User: The target is the DUF2188 domain-containing protein from Cupriavidus.

Target sequence: MPNVHVVPSGGKWKVEVERGTQDTPTYDSEDAAIVAATALARKLQGELLVHGADGAIRIRNSFGNDARDVRR

Starting nanobody, numbered sequentially along the chain: QVQLVESGGGLVQTGDSLRLSCAASGRTSSIKIMGWFRQAPGKERELVAAIIRIVDLTYYADFAKGRFTISRDNAKNMLYLRMSSLKPEDTAVYYCAARLRYSGRYSAENYDYWGQGTQVTVSS

Expert: All structures and binding effects discussed here are predicted by computation, and none is an experimental measurement.

User: The binder's S103, in CDR3, only grazes target R58. Would S103Q count as affinity-maturing in the predictions?

Expert: No, predicted affinity stays about flat, so the starting design remains the incumbent. The pose shifts: Q103 hydrogen-bonds to target E30 and rests against R58, while the binder's V55 backbone bonds to target R42. These additions bring no evident net gain.

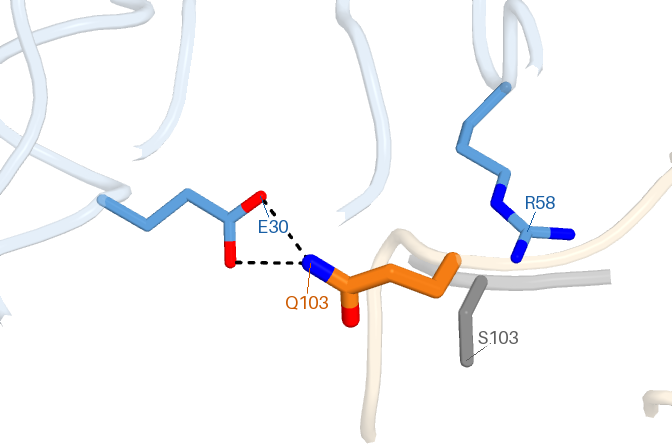
S103Q beside target E30 and R58, with the old side chain gray, the new one orange and target residues blue. Dashes in these pictures mark polar contacts in a single prediction; the discussion ignores those that don't recur across predictions.

User: Binder L57, in CDR2, lies against target N61 and F63. Y102, in CDR3, covers target E30, D31 and I34 and hydrogen-bonds to D31. How would predicted binding shift with L57I+Y102E+S103N, which also replaces the serine near target R58?

Expert: It would likely weaken, and no reliable pose emerges. Glutamate at 102 would face the target's acidic E30 and D31, so repulsion is plausible, though the three mutations cannot be separated.

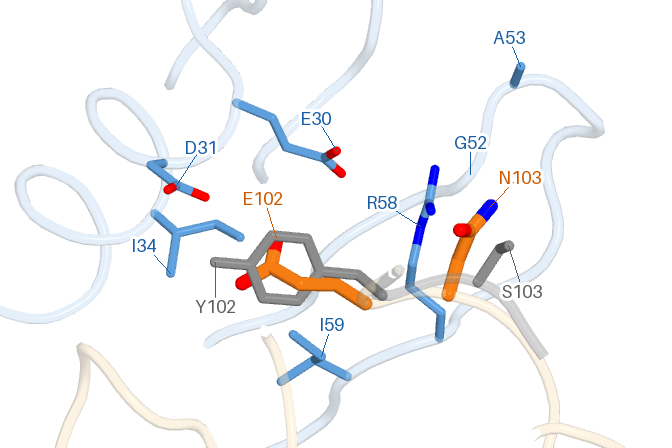
Y102E and S103N, overlaid on the earlier pose, near target E30, D31, I34, R58 and I59.

User: Would L57M+T58A+Y102T be expected to raise or lower binding? It changes the same leucine and tyrosine, plus binder T58, which brushes target N61.

Expert: Lower it sharply, according to the prediction. The variant has no dependable placement. Threonine is probably too short to cover the tyrosine's patch, but the CDR2 mutations may contribute.

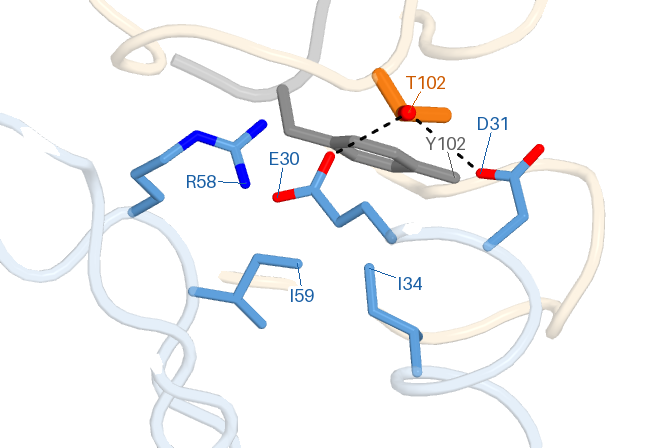
Y102T with target E30, D31, I34, R58 and I59.

User: Would Y102K alone be predicted to mature affinity, given that the tyrosine sits against the target's acidic E30 and D31?

Expert: No, predicted affinity erodes badly, and the pose becomes uncertain. This isolates position 102: a complementary charge is not enough. A flexible lysine presumably cannot replace the ring's broad packing surface and the hydroxyl's bond to target D31.

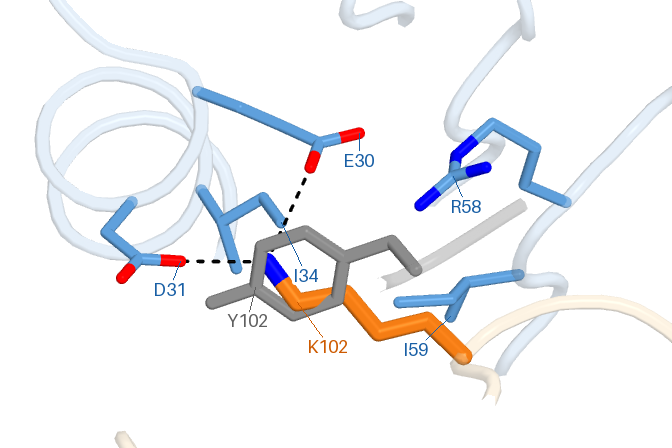
Y102K with target E30, D31, I34, R58 and I59.

User: How would modelled binding respond to L57K+Y102L, replacing the binder's contacts with target F63 and the E30 to I34 patch?

Expert: It would likely weaken greatly, with no trustworthy pose. Leucine at 102 lacks both ring and hydroxyl, and lysine at 57 brings charge to a partly hydrophobic site. Either could be responsible.

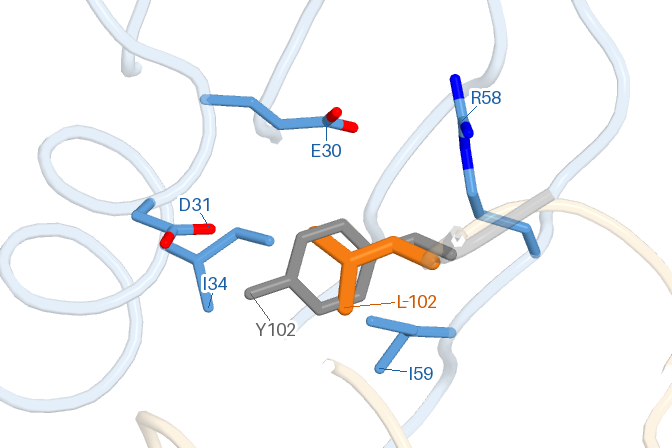
Y102L, overlaid on the earlier pose, near target E30, D31, I34, R58 and I59.

User: Binder V55, in CDR2, nestles against I34, V35 and T38 on the target's helix. Would V55A+Y102F, which also alters the tyrosine bonded to target D31, be predicted to raise or lower binding?

Expert: Most likely lower it, and by a lot. No convincing complex is predicted. Phenylalanine keeps the ring but cannot bond to D31, while alanine offers the helix less surface. The pairing leaves the hydroxyl's own importance unresolved.

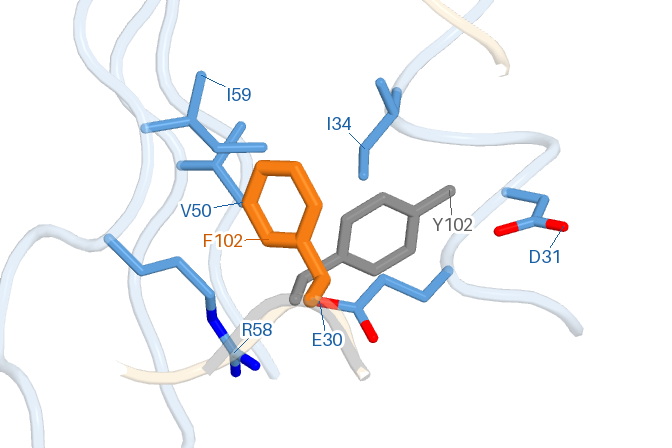
Y102F, overlaid on the earlier pose, near target E30, D31, I34, V50, R58 and I59.

User: The binder's R99, S107 and N110, all in CDR3, have no lasting contact with the target. Would R99S+S107D+N110D be expected to mature affinity?

Expert: Yes, predicted affinity rises substantially, and this variant becomes the incumbent. The new residues make no stable target contacts either, so direct contacts do not explain the gain. A more negative loop may suit the target's arginine-rich C-terminal region, or may hold its shape better. No single mutation can take the credit.

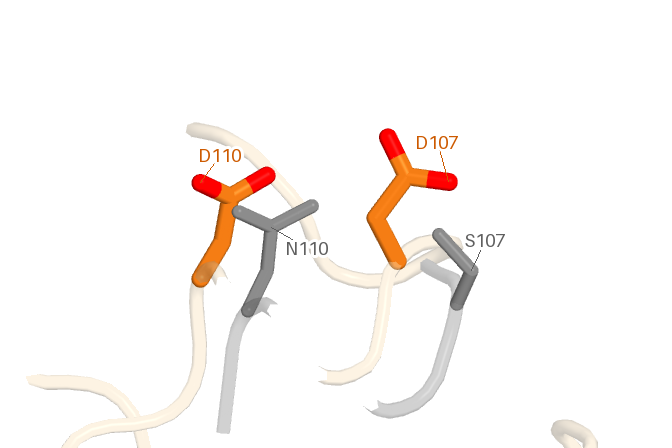
S107D and N110D, with no target residue close enough to draw.

User: Binder K32, in CDR1, forms a salt bridge with target D31. I52, in CDR2, leans on target I59, and R105, in CDR3, skims target I59 and R60. How would computed binding shift with K32R+I52D+R105L?

Expert: It would probably weaken severely, and the binder finds no reliable pose. Arginine preserves the charge at 32, so aspartate against the hydrophobic target I59 is a natural suspect, although losing R105 could also matter.

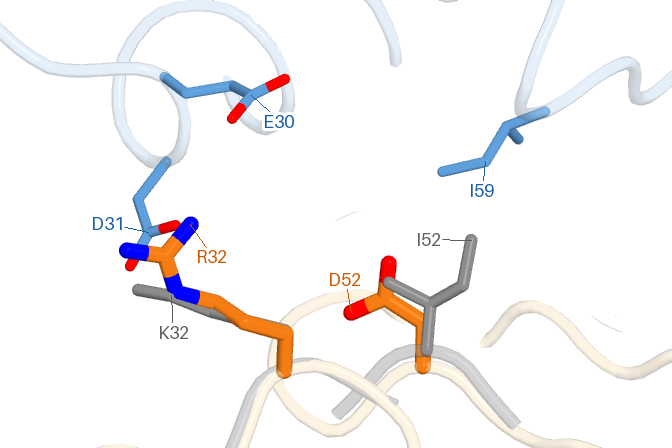
K32R and I52D, overlaid on the earlier pose, near target E30, D31 and I59.

User: In the incumbent, binder I54, in CDR2, contacts target D31, I34 and V35. Would I54V be expected to raise or lower binding?

Expert: Neither; predicted binding is about unchanged, and I54 stays. Valine keeps D31 and V35 but loses I34, which suggests that the isoleucine's extra methyl group adds little.

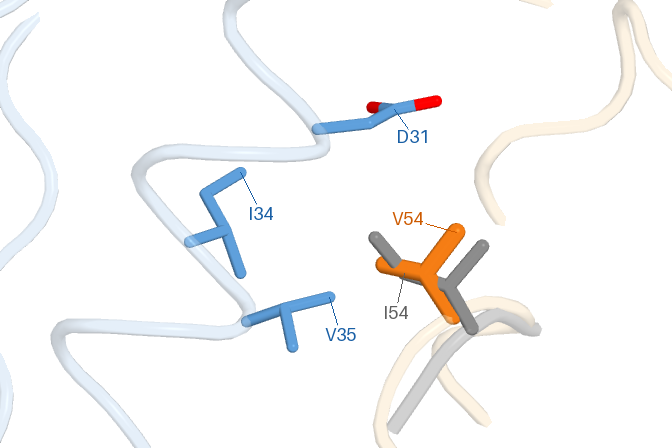
I54V with target D31, I34 and V35.

User: Binder L57 now touches target T38 as well as N61 and F63, Y102 also reaches target I59, and Y106 in CDR3 grazes target R58. Would L57F+Y102M+Y106W be predicted to mature affinity?

Expert: No, computed affinity drops steeply, with no well-defined pose. Methionine gives up the ring and the bond to target D31, and the larger aromatics may crowd their sites. Their separate effects are unknown.

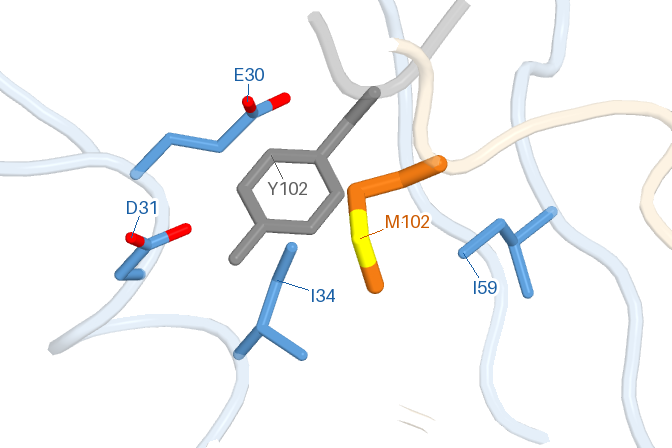
Y102M with target E30, D31, I34 and I59.

User: How would predicted binding shift with I52V, at the binder residue resting on target I59?

Expert: It would likely weaken. Valine still touches I59, but probably fills the space less well. The same trimming that is tolerated at binder position 54 carries a cost here.

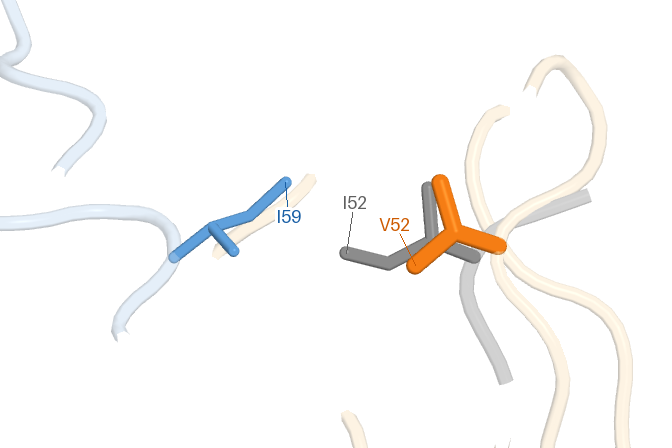
I52V with target I59.

User: Would Y102L+Y106E be expected to raise or lower binding? Binder Y102 spans target E30, D31, I34 and I59, while Y106 only just reaches target R58.

Expert: Lower it considerably, in the prediction. The pose moves, and L102 retains target E30 and I59 but loses I34 and all contact with D31. E106 finds no stable partner. Losing the grip on the helix is a plausible cause, though both mutations may contribute.

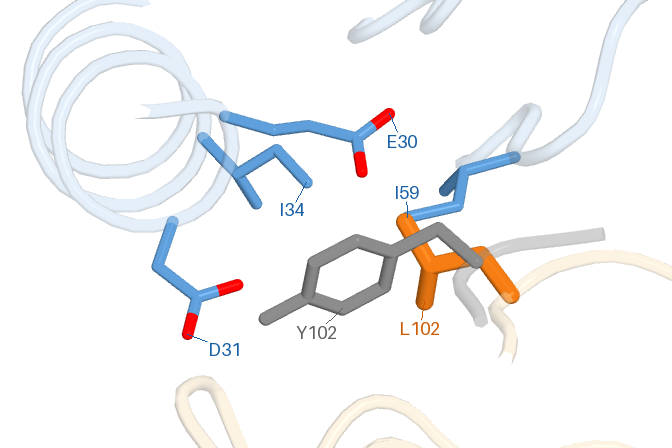
Y102L with target E30, D31, I34 and I59.

User: Binder I54 and V55 together cover target D31, I34, V35 and T38. Would I54K+V55Y be affinity-maturing in the model?

Expert: No, predicted affinity falls a long way, and no credible pose remains. This largely hydrophobic helix face seems to suit compact branched residues, and a long charged chain beside a bulky ring may not fit.

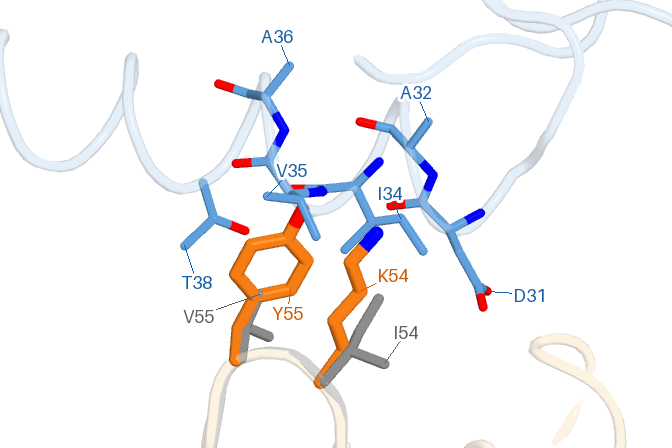
I54K and V55Y, overlaid on the earlier pose, near target D31, I34, V35 and T38.

User: Binder S99 makes no steady contact, and S103 still just brushes target R58. How would modelled binding shift with S99E+S103Q?

Expert: It would probably strengthen, making this variant the incumbent. E99 has no steady target partner and Q103 only grazes R58, so contacts offer no explanation. S103Q alone was neutral in the starting design, which hints at the added negative charge at 99, but the background differs and the credit stays shared.

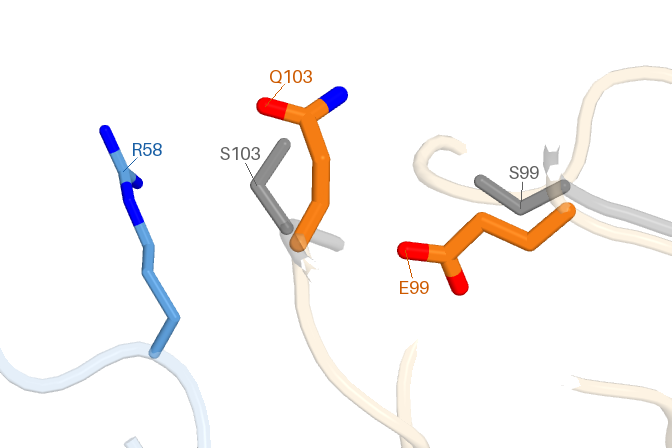
S99E and S103Q, with target R58.

User: Would L57N+Q103E be predicted to raise or lower binding? Binder L57 lies on target T38, N61 and F63, and Q103 is marginally in touch with target R58.

Expert: Lower it markedly, most likely. N57 hydrogen-bonds to target N61, E103 forms a salt bridge with target R58, and the backbones of binder D56 and T58 bond to target R42 and N61, respectively. However, the leucine's packing disappears, and binder V55 loses target I34. The new polar bonds, which must compete with water, apparently cannot repay the lost hydrophobic contact.

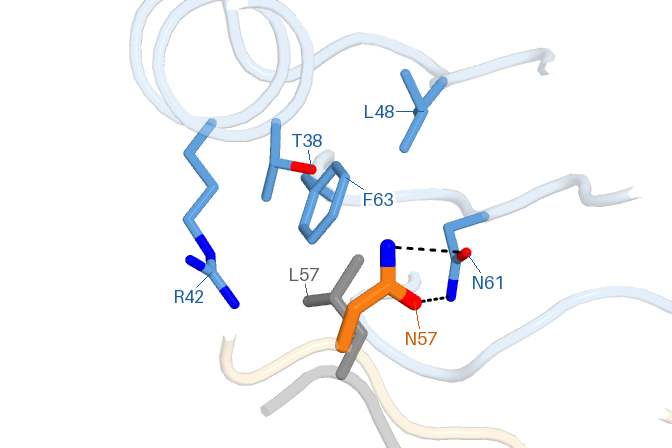
L57N with target T38, R42, L48, N61 and F63.

User: Binder R53, in CDR2, makes only glancing contact with target D31. Would R53F be expected to mature affinity?

Expert: No, predicted affinity erodes. F53 has no consistent target contact. The arginine may help through attraction to the nearby acidic D31, even without a close salt bridge.

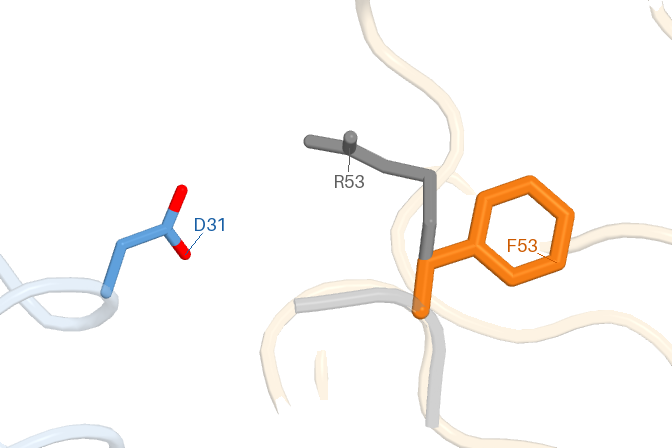
R53F with target D31.

User: Binder D110 has no stable contact with the target. How would computed binding shift with D110N, restoring the starting residue?

Expert: It would probably strengthen, and this variant becomes the incumbent. N110 makes no steady contact itself, but binder R105 now lies against target R72 and hydrogen-bonds to its backbone. The effect seems indirect, perhaps through the shape of CDR3. It also shows that more negative charge is not always favored.

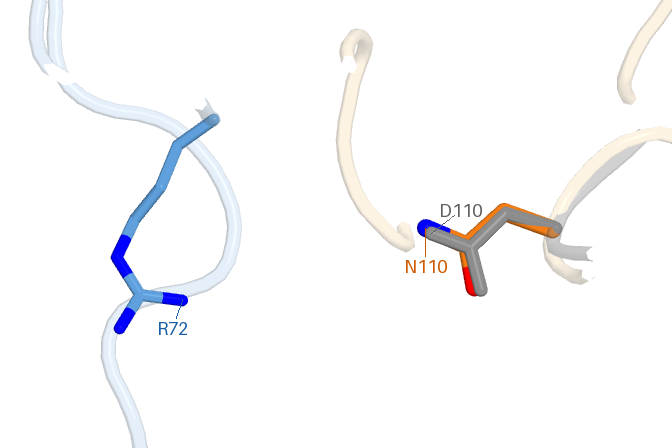
D110N with target R72.

User: Would L57I+Y102L be expected to raise or lower binding? Binder L57 still contacts target T38, N61 and F63, and Y102 holds target E30, D31, I34 and I59.

Expert: Lower it greatly, the prediction says. The pose shifts, I57 loses target T38, and L102 leaves the helix to touch target R58 and I59. Binder R105 also loses its hydrogen bonds to target N61 and the backbones of R60 and R72. The original pair probably positions the binder for those other contacts too.

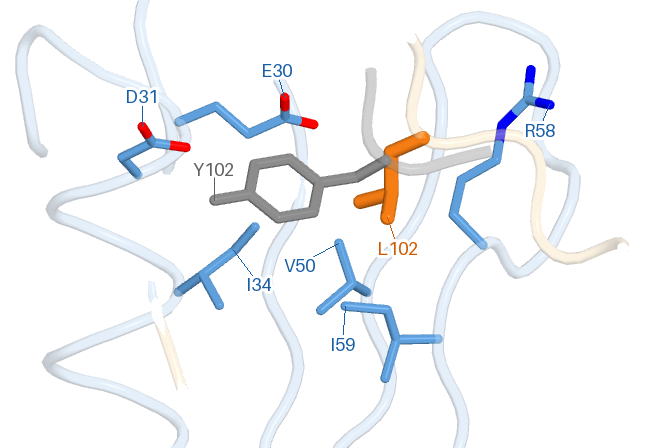
Y102L with target E30, D31, I34, V50, R58 and I59.

User: Which design comes out best overall?

Expert: The incumbent after D110N, which differs from the start by R99E+S103Q+S107D. It is predicted to bind far better than the starting design, with a confidently modelled interface.

Final sequence: QVQLVESGGGLVQTGDSLRLSCAASGRTSSIKIMGWFRQAPGKERELVAAIIRIVDLTYYADFAKGRFTISRDNAKNMLYLRMSSLKPEDTAVYYCAAELRYQGRYDAENYDYWGQGTQVTVSS

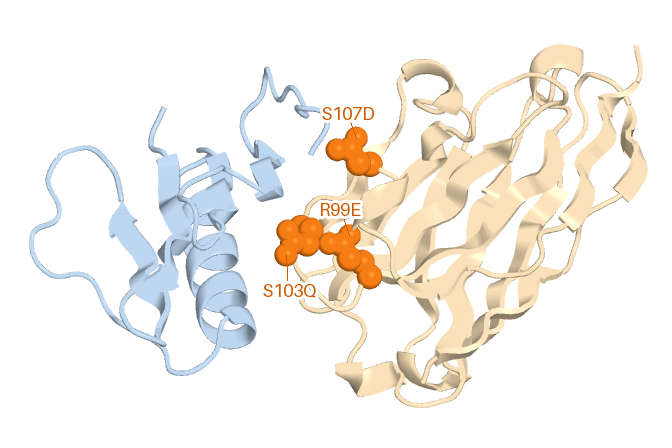
The final complex, with the target pale blue, the binder pale orange and side chains that differ from the start as orange spheres.

User: What does this target want from a binder?

Expert: The predictions favor tyrosine at binder position 102, covering target E30, D31, I34 and I59 and hydrogen-bonding to D31. Every variant replacing it fares worse, although only Y102K tests it alone. Positive residues appear to suit the area around D31, with binder K32 forming a salt bridge and R53 nearby.

In CDR2, they favor aliphatic side chains: I52 against target I59, isoleucine or valine at 54 against V35, V55 against I34, V35 and T38, and L57 against T38, N61 and F63. The evidence for 55 and 57 comes from combined mutations.

Toward the target's C-terminus, the best model uses binder R105 to hydrogen-bond with R60, N61 and R72, while binder Y59 and Y106 rest on target R71, with Y106 also bonding to it.

The predictions argue against shortening I52, putting charge or bulk on the hydrophobic CDR2 contacts, and trading packing for polar bonds. The modelled gains come from keeping that core and adjusting CDR3 residues with little direct contact, ending with E99, Q103, D107 and the original N110.